# Side-chain changes in a minibinder against GrdX

The target is the GrdX protein from the Terrabacteria group.

Target sequence: MKRGYVIITNNPIVGGALGGKCEVIYITCTYEDILKKIRDKIHLGYRLMSHPLSGSVKPGETPYKSVMLSADANRVDMKSLSMIESAIQSCAKFNFKQDCYDGKILEDFQQVDLSLIKSGIDSAGIG

Starting binder: SKEEREFAKILQEMKSAWRRSYNFKIKNAGSKADRAALRKEMRETIASKESYMRRNLKKKLARVAAAQ

In silico complex, binder last:
Amino acid sequence: MKRGYVIITNNPIVGGALGGKCEVIYITCTYEDILKKIRDKIHLGYRLMSHPLSGSVKPGETPYKSVMLSADANRVDMKSLSMIESAIQSCAKFNFKQDCYDGKILEDFQQVDLSLIKSGIDSAGIG
Amino acid sequence: SKEEREFAKILQEMKSAWRRSYNFKIKNAGSKADRAALRKEMRETIASKESYMRRNLKKKLARVAAAQ
């Protein structure tokens, strides 16, 4: 059994679903902003344990993103930095108004994001 | 397997979410041409995501098998 990760998310349902199993840091912000906050963590030495664009979910498609980071900090991981910068650059290419979606569509995207991060945790061998 | 059941659930959730969001866009489209383009985009997007997810499932199943 492995531990030593944290979930960083702007998805409001993740804390309730996973908070009993792992640390969840919930931030009310845009998709692009959550990626930038994750980049700040990477510069502090935390590493990506899931791909920031997992499930082929692109920045302009959904407002929600959850990412798995290491709980420990070491030297800056250049692979993590490259991945997060690429993800942020992808956001700059899209202009998306999530405010037009009704609550049911938002709930659908919330559930997809939750399911994807649960799958990412399993793939990392941390069940 | 557990992995395959999880995959099927996630795939269905993704398809439902993307179909509902595209149907919303289609209802608000201003022309028949725009609606047709959105339907085509929906099919291509969902197919692409399914293909990506299936490749990841294969990788996950290989890791599970190797760990056993």

All structures and effects described here are predicted by computation, and none has been checked by experiment.

## The target's 54–62 loop and neighbouring helix

The first mutant combines K49I with Y52W and is expected to be a much weaker binder than the starting design, which remains the parent. In the parent, binder Lys49 forms a salt bridge with target Glu61 and a hydrogen bond to the target's Ser56 backbone, while binder Tyr52 rests against target Gly55 and Ser56. Isoleucine can make neither polar bond, and tryptophan may crowd the loop, but the mutant cannot be placed reliably.

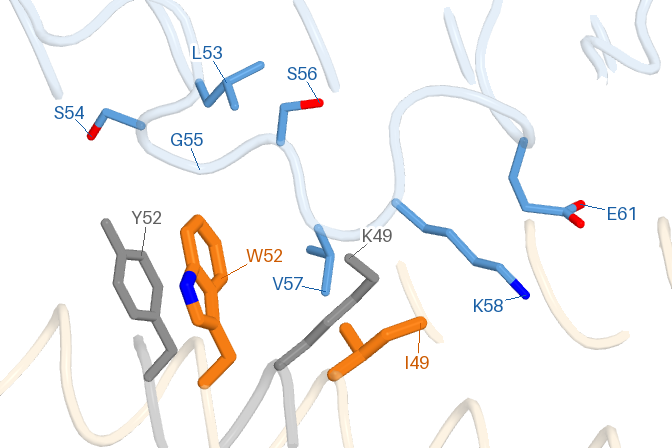
Y52W and K49I near target Gly55, Ser56 and Glu61, with old side chains gray, new ones orange and target residues blue. Each close-up shows one of several predicted models, with close polar atoms joined by dashes; only those that persist from model to model count as bonds in the text.

A17L with K60R gives a large predicted loss. Binder Ala17 lies against target Asp108 and Phe109, where leucine may not fit, whereas binder Lys60 only grazes the target. No dependable binding geometry emerges to test this reading.

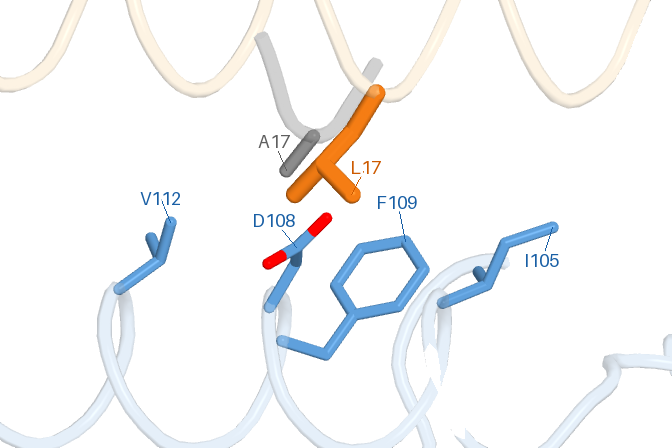
A17L beside target Asp108 and Phe109.

The calculation strongly disfavors K25I with R63H. In the parent, Lys25 and Arg63 merely brush target Tyr101 and Ser123, respectively. These faint contacts do not explain the loss, and the mutant's position is uncertain.

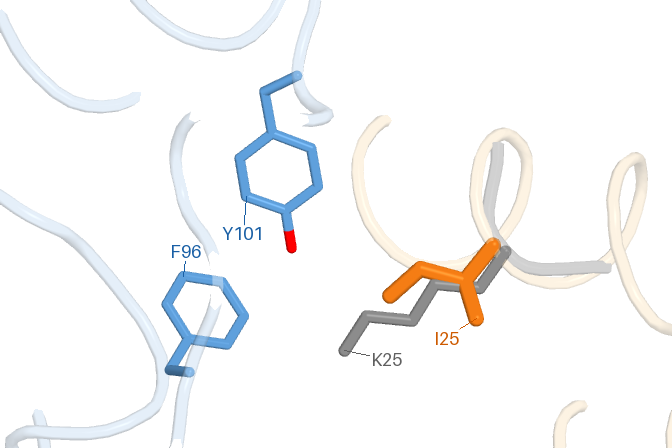
K25I overlaid on the parent's pose, near target Phe96 and Tyr101.

Together, I10R and S21D are expected to reduce affinity sharply. Binder Ile10 meets target Ser115, and binder Ser21 sits against target Tyr101 and Phe109. The mutant's complex is poorly defined, but burying aspartate's charge among aromatic rings could be costly.

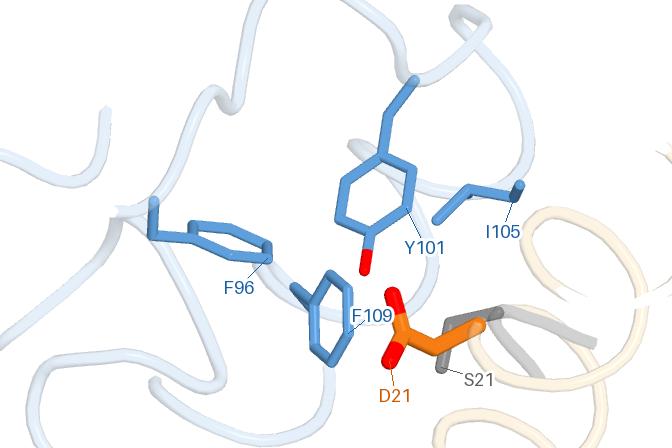
S21D overlaid on the parent's pose, near target Tyr101 and Phe109.

E6L with K49T also brings a large predicted loss. Binder Leu6 keeps the contact with target Ser119 and removes a negative charge near target Asp122. Binder Thr49 touches target Val57 but lacks lysine's polar bonds, and binder Trp18 loses target Val57 and Val112. New contacts elsewhere, including a hydrogen bond from binder Lys9 to target Ser115, apparently do not compensate.

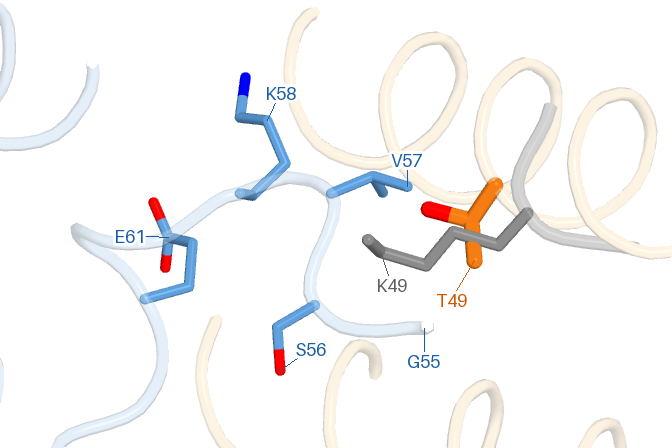
K49T beside target Val57 and Glu61.

The mutant carrying E13Q and A17E is strongly disfavored by the calculation. Glutamine could in principle preserve the hydrogen bond from binder Glu13 to target Ser115, whereas glutamate replacing binder Ala17 would bring bulk and like charge to target Asp108. Without a reliable structure, repulsion remains an inference.

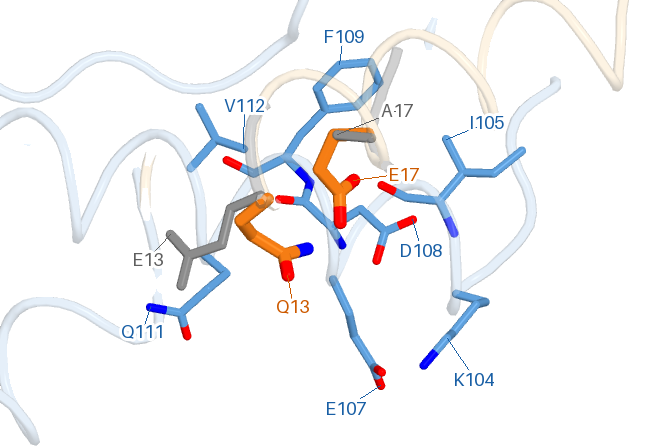
A17E and E13Q overlaid on the parent's pose, near target Asp108, Phe109 and Gln111.

R20L with K60R is expected to make a far weaker binder. Binder Arg20 lies against target Lys104 and Ile105 and forms a salt bridge with target Asp108. Leucine would relieve the like-charge pairing with that lysine but forfeit the bridge, possibly a poor trade. The mutant's own contacts are unresolved.

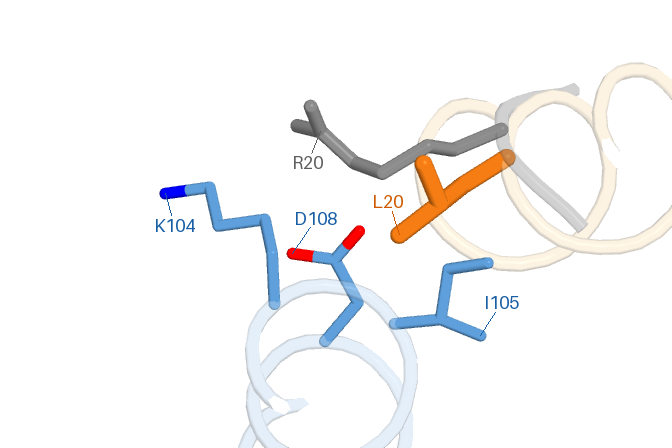
R20L overlaid on the parent's pose, near target Lys104, Ile105 and Asp108.

## Aromatic contacts and their surroundings

For Y52N with R63N, the predicted loss is large. Asparagine may be too small to cover target Gly55 and Ser56 as binder Tyr52 does. However, the model finds no convincing placement, and the change at binder position 63 may contribute.

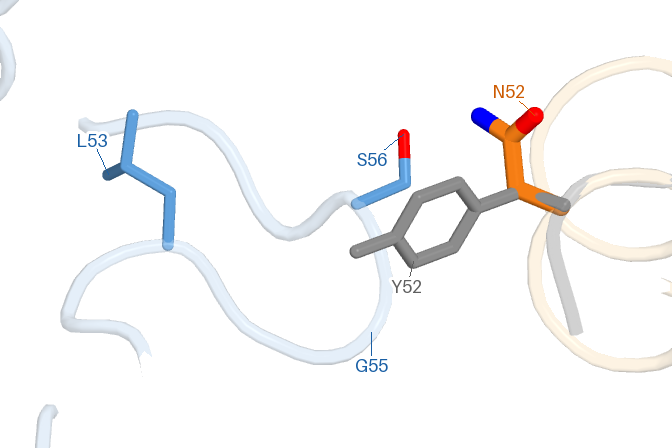
Y52N overlaid on the parent's pose, near target Gly55 and Ser56.

E13L with K25H is expected to reduce affinity, though less severely than the preceding changes. Binder Leu13 contacts target Gln111 instead of bonding to target Ser115. Binder His25 hydrogen-bonds to target Tyr101 and joins binder Tyr22 and Leu38 against target Phe96. The lost hydrogen bond may matter, but these richer contacts do not readily explain the result.

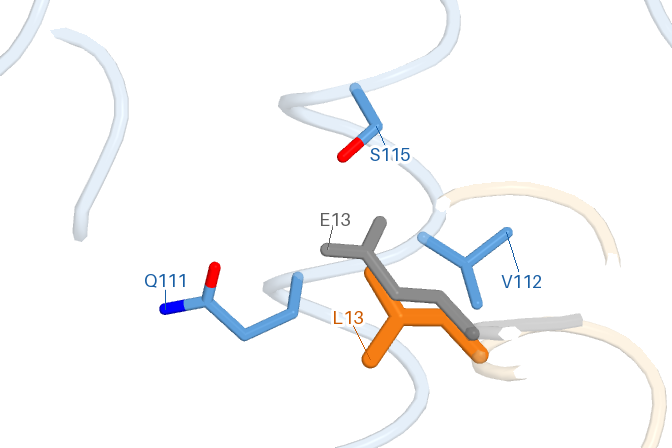
E13L beside target Gln111, Val112 and Ser115.

Combining W18N and K60L produces a large predicted loss. Binder Trp18 spans the target's loop at Val57 and Glu61 and its helix at Phe109 and Val112. A small, polar asparagine probably cannot cover this largely hydrophobic patch, although the mutant's arrangement is uncertain.

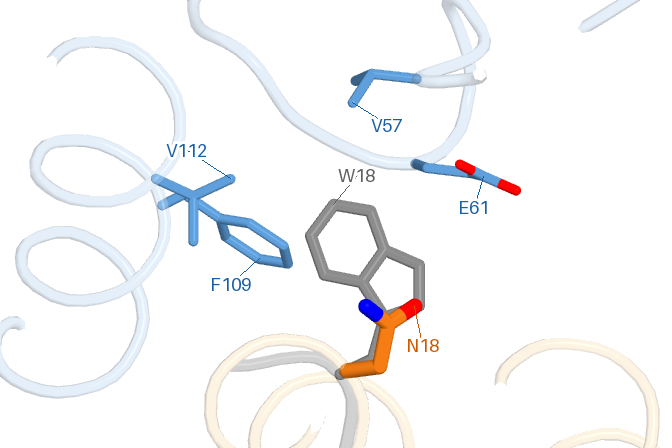
W18N overlaid on the parent's pose, near target Val57, Glu61, Phe109 and Val112.

F24H with K49S is heavily disfavored by the calculation. Binder Phe24 lies against target Cys100, Tyr101 and Ile105, whereas histidine only skims target Asp102. Binder Ser49 hydrogen-bonds to target Glu61, but the binder shifts, its Trp18 leaving target Val57 and Val112 and its Ser21 leaving target Tyr101. Poorer hydrophobic contact is a plausible cause.

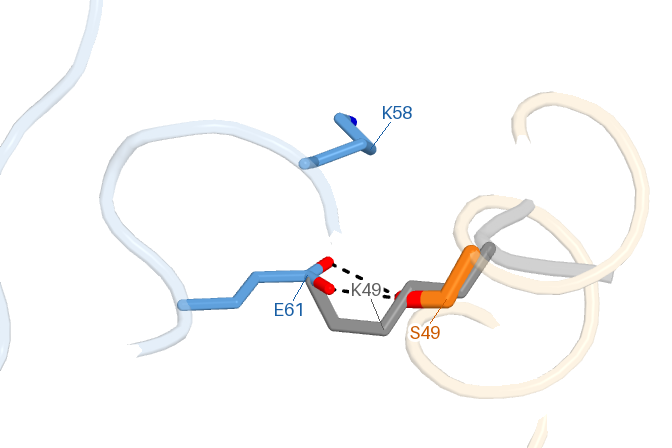
K49S near target Lys58 and Glu61, with the parent overlaid on the new pose.

Paired with K60V, K49S is again expected to give a much weaker binder. Serine cannot reproduce lysine's salt bridge to target Glu61, but with no trustworthy model of this complex, neither change can be singled out.

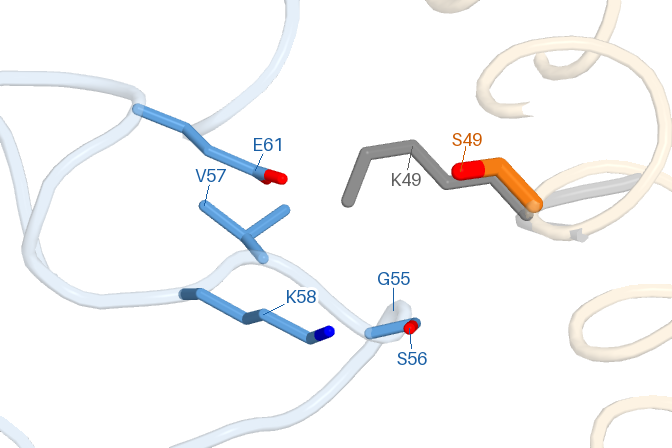
K49S overlaid on the parent's pose, near target Ser56 and Glu61.

## Around target Ser115 and Leu116

A large predicted loss follows from I10W with K25I. Tryptophan may be too bulky where binder Ile10 meets target Ser115. The mutant has no clear placement, however, and K25I also appears in an earlier disfavored pair.

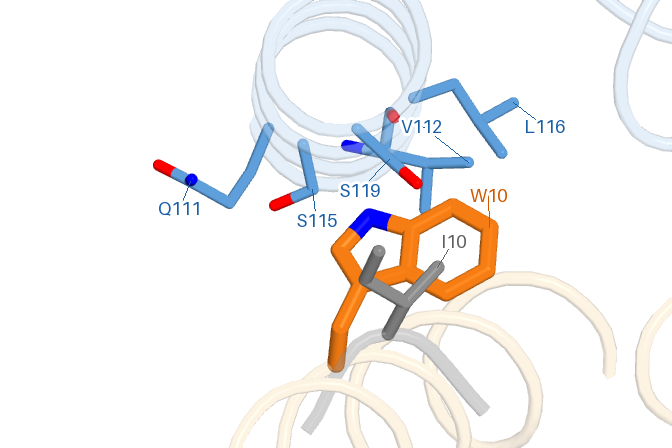
I10W overlaid on the parent's pose, near target Ser115, Leu116 and Ser119.

I10N with K49N is expected to enhance affinity, and this mutant becomes the parent. Binder Asn10 hydrogen-bonds to both the side chain and the backbone of target Ser115, which isoleucine's side chain cannot do, and touches target Lys118. Binder Asn49 gives up lysine's bonds to the loop and rests against target Leu116.

The binder also shifts: its Ala17 gains target Gln111 and its Tyr52 gains target Ser54, while its Glu13 loses the bond to target Ser115 and its Trp18 leaves target Val57. The new hydrogen bonds may favor this seating, but the gain belongs to the pair.

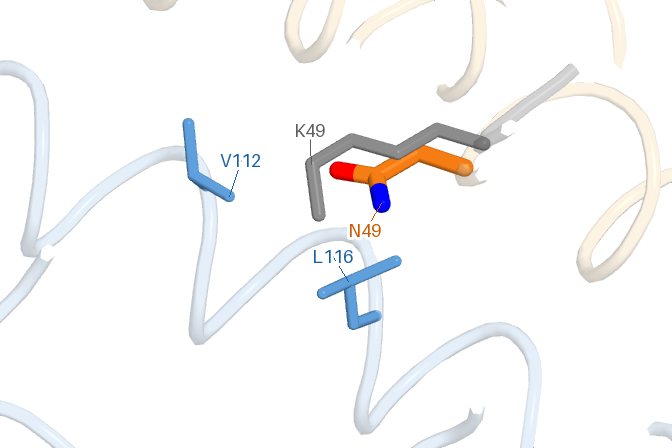
K49N near target Val112 and Leu116, with the earlier binder overlaid on the new pose.

On this parent, E13K with K60V is strongly disfavored by the calculation. Binder Glu13 now contacts target Gln111, and binder Lys60 forms a salt bridge with target Asp122. The changes remove that bridge and may bring positive charge near target Lys118, though the resulting geometry is undetermined.

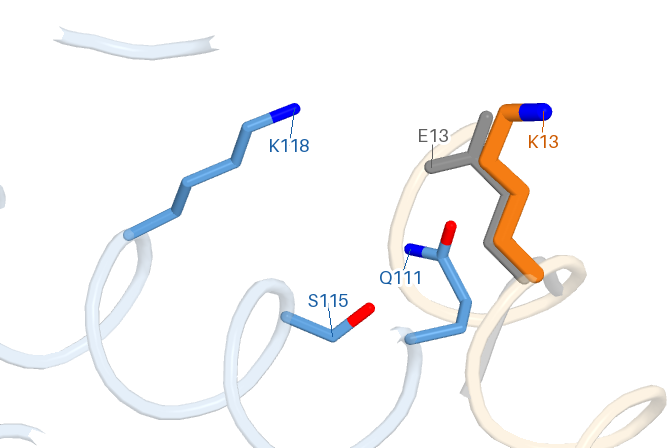
E13K overlaid on the parent's pose, near target Gln111, Ser115 and Lys118.

## Around target Asp122 and Ser123

R35K with K60V yields a predicted gain, and both changes are carried forward. Binder position 35 has no persistent target contact with either side chain. Binder Val60 still touches target Asp122 without the salt bridge, while binder Trp18 gains target Thr62 and binder Lys59 gains target Ser123. The bridge thus seems dispensable, suggesting that E13K is the liability in the preceding mutant.

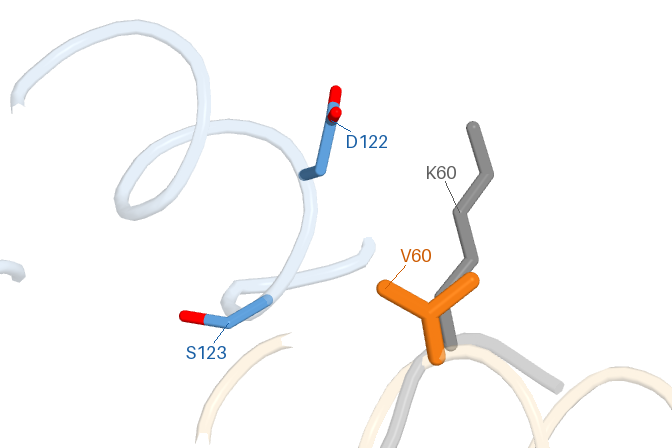
K60V beside target Asp122 and Ser123.

N49S with R63M is expected to reduce affinity greatly. In the parent, Asn49 meets target Leu116, while Arg63 hydrogen-bonds to the backbone of target Asp122 and Ser123 and touches target Gly125. Methionine cannot donate these bonds and serine may fall short of the leucine, though the mutant cannot be positioned with confidence.

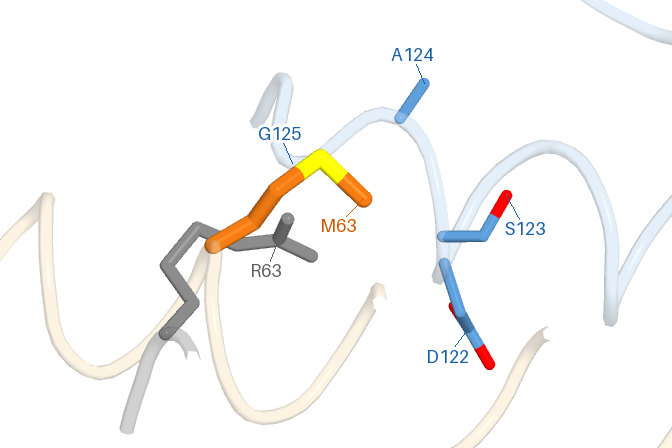
R63M overlaid on the parent's pose, near target Asp122, Ser123 and Gly125.

N10E with R63L likewise gives a large predicted loss. Neither new side chain is a hydrogen-bond donor, so the parent's backbone bonds at target Ser115, Asp122 and Ser123 are probably lost. No reliable structure confirms this.

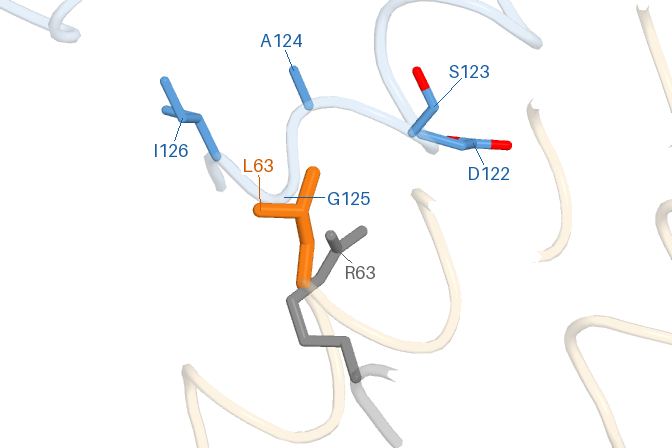
R63L overlaid on the parent's pose, near target Asp122, Ser123 and Gly125.

## The whole interface

The best design carries I10N, R35K, K49N and K60V. Its interface is modelled with confidence, and it is expected to be a much stronger binder than the starting design.

Final binder: SKEEREFAKNLQEMKSAWRRSYNFKIKNAGSKADKAALRKEMRETIASNESYMRRNLKKVLARVAAAQ

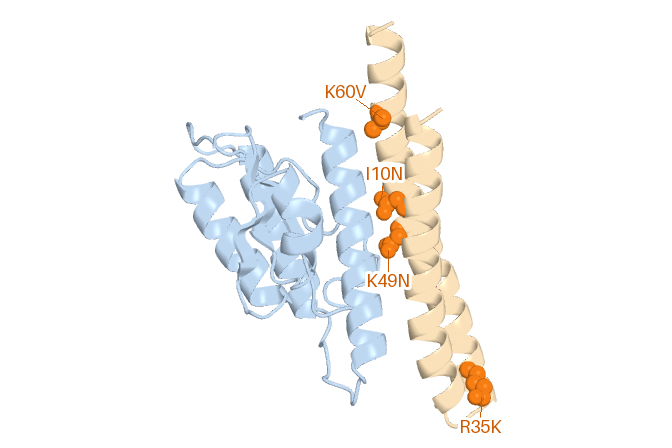
The final complex, with the target pale blue, the binder pale orange and side chains that differ from the start as orange spheres.

On the binder's first helix, the predictions favor asparagine at position 10 for bonding to target Ser115, a small residue at 17, and arginine at 20 opposite target Asp108. Aromatic side chains cover the hydrophobic surface, binder Trp18 on target Phe109 and Val112, and binder Phe24 on target Ile105.

On the second helix, they favor Asn49, together with binder Asn10, beside target Leu116, and tyrosine at 52 against target Ser54 and Gly55. Valine is accommodated at 60, and arginine at 63 supplies hydrogen bonds to the backbone where the target's helix ends.

The predictions argue against acidic residues at binder positions 10, 17 and 21, bulk at 10 or 17, lysine at 13, and replacement of these aromatics or arginines. Because every mutant combines two changes, each single-position preference remains an inference.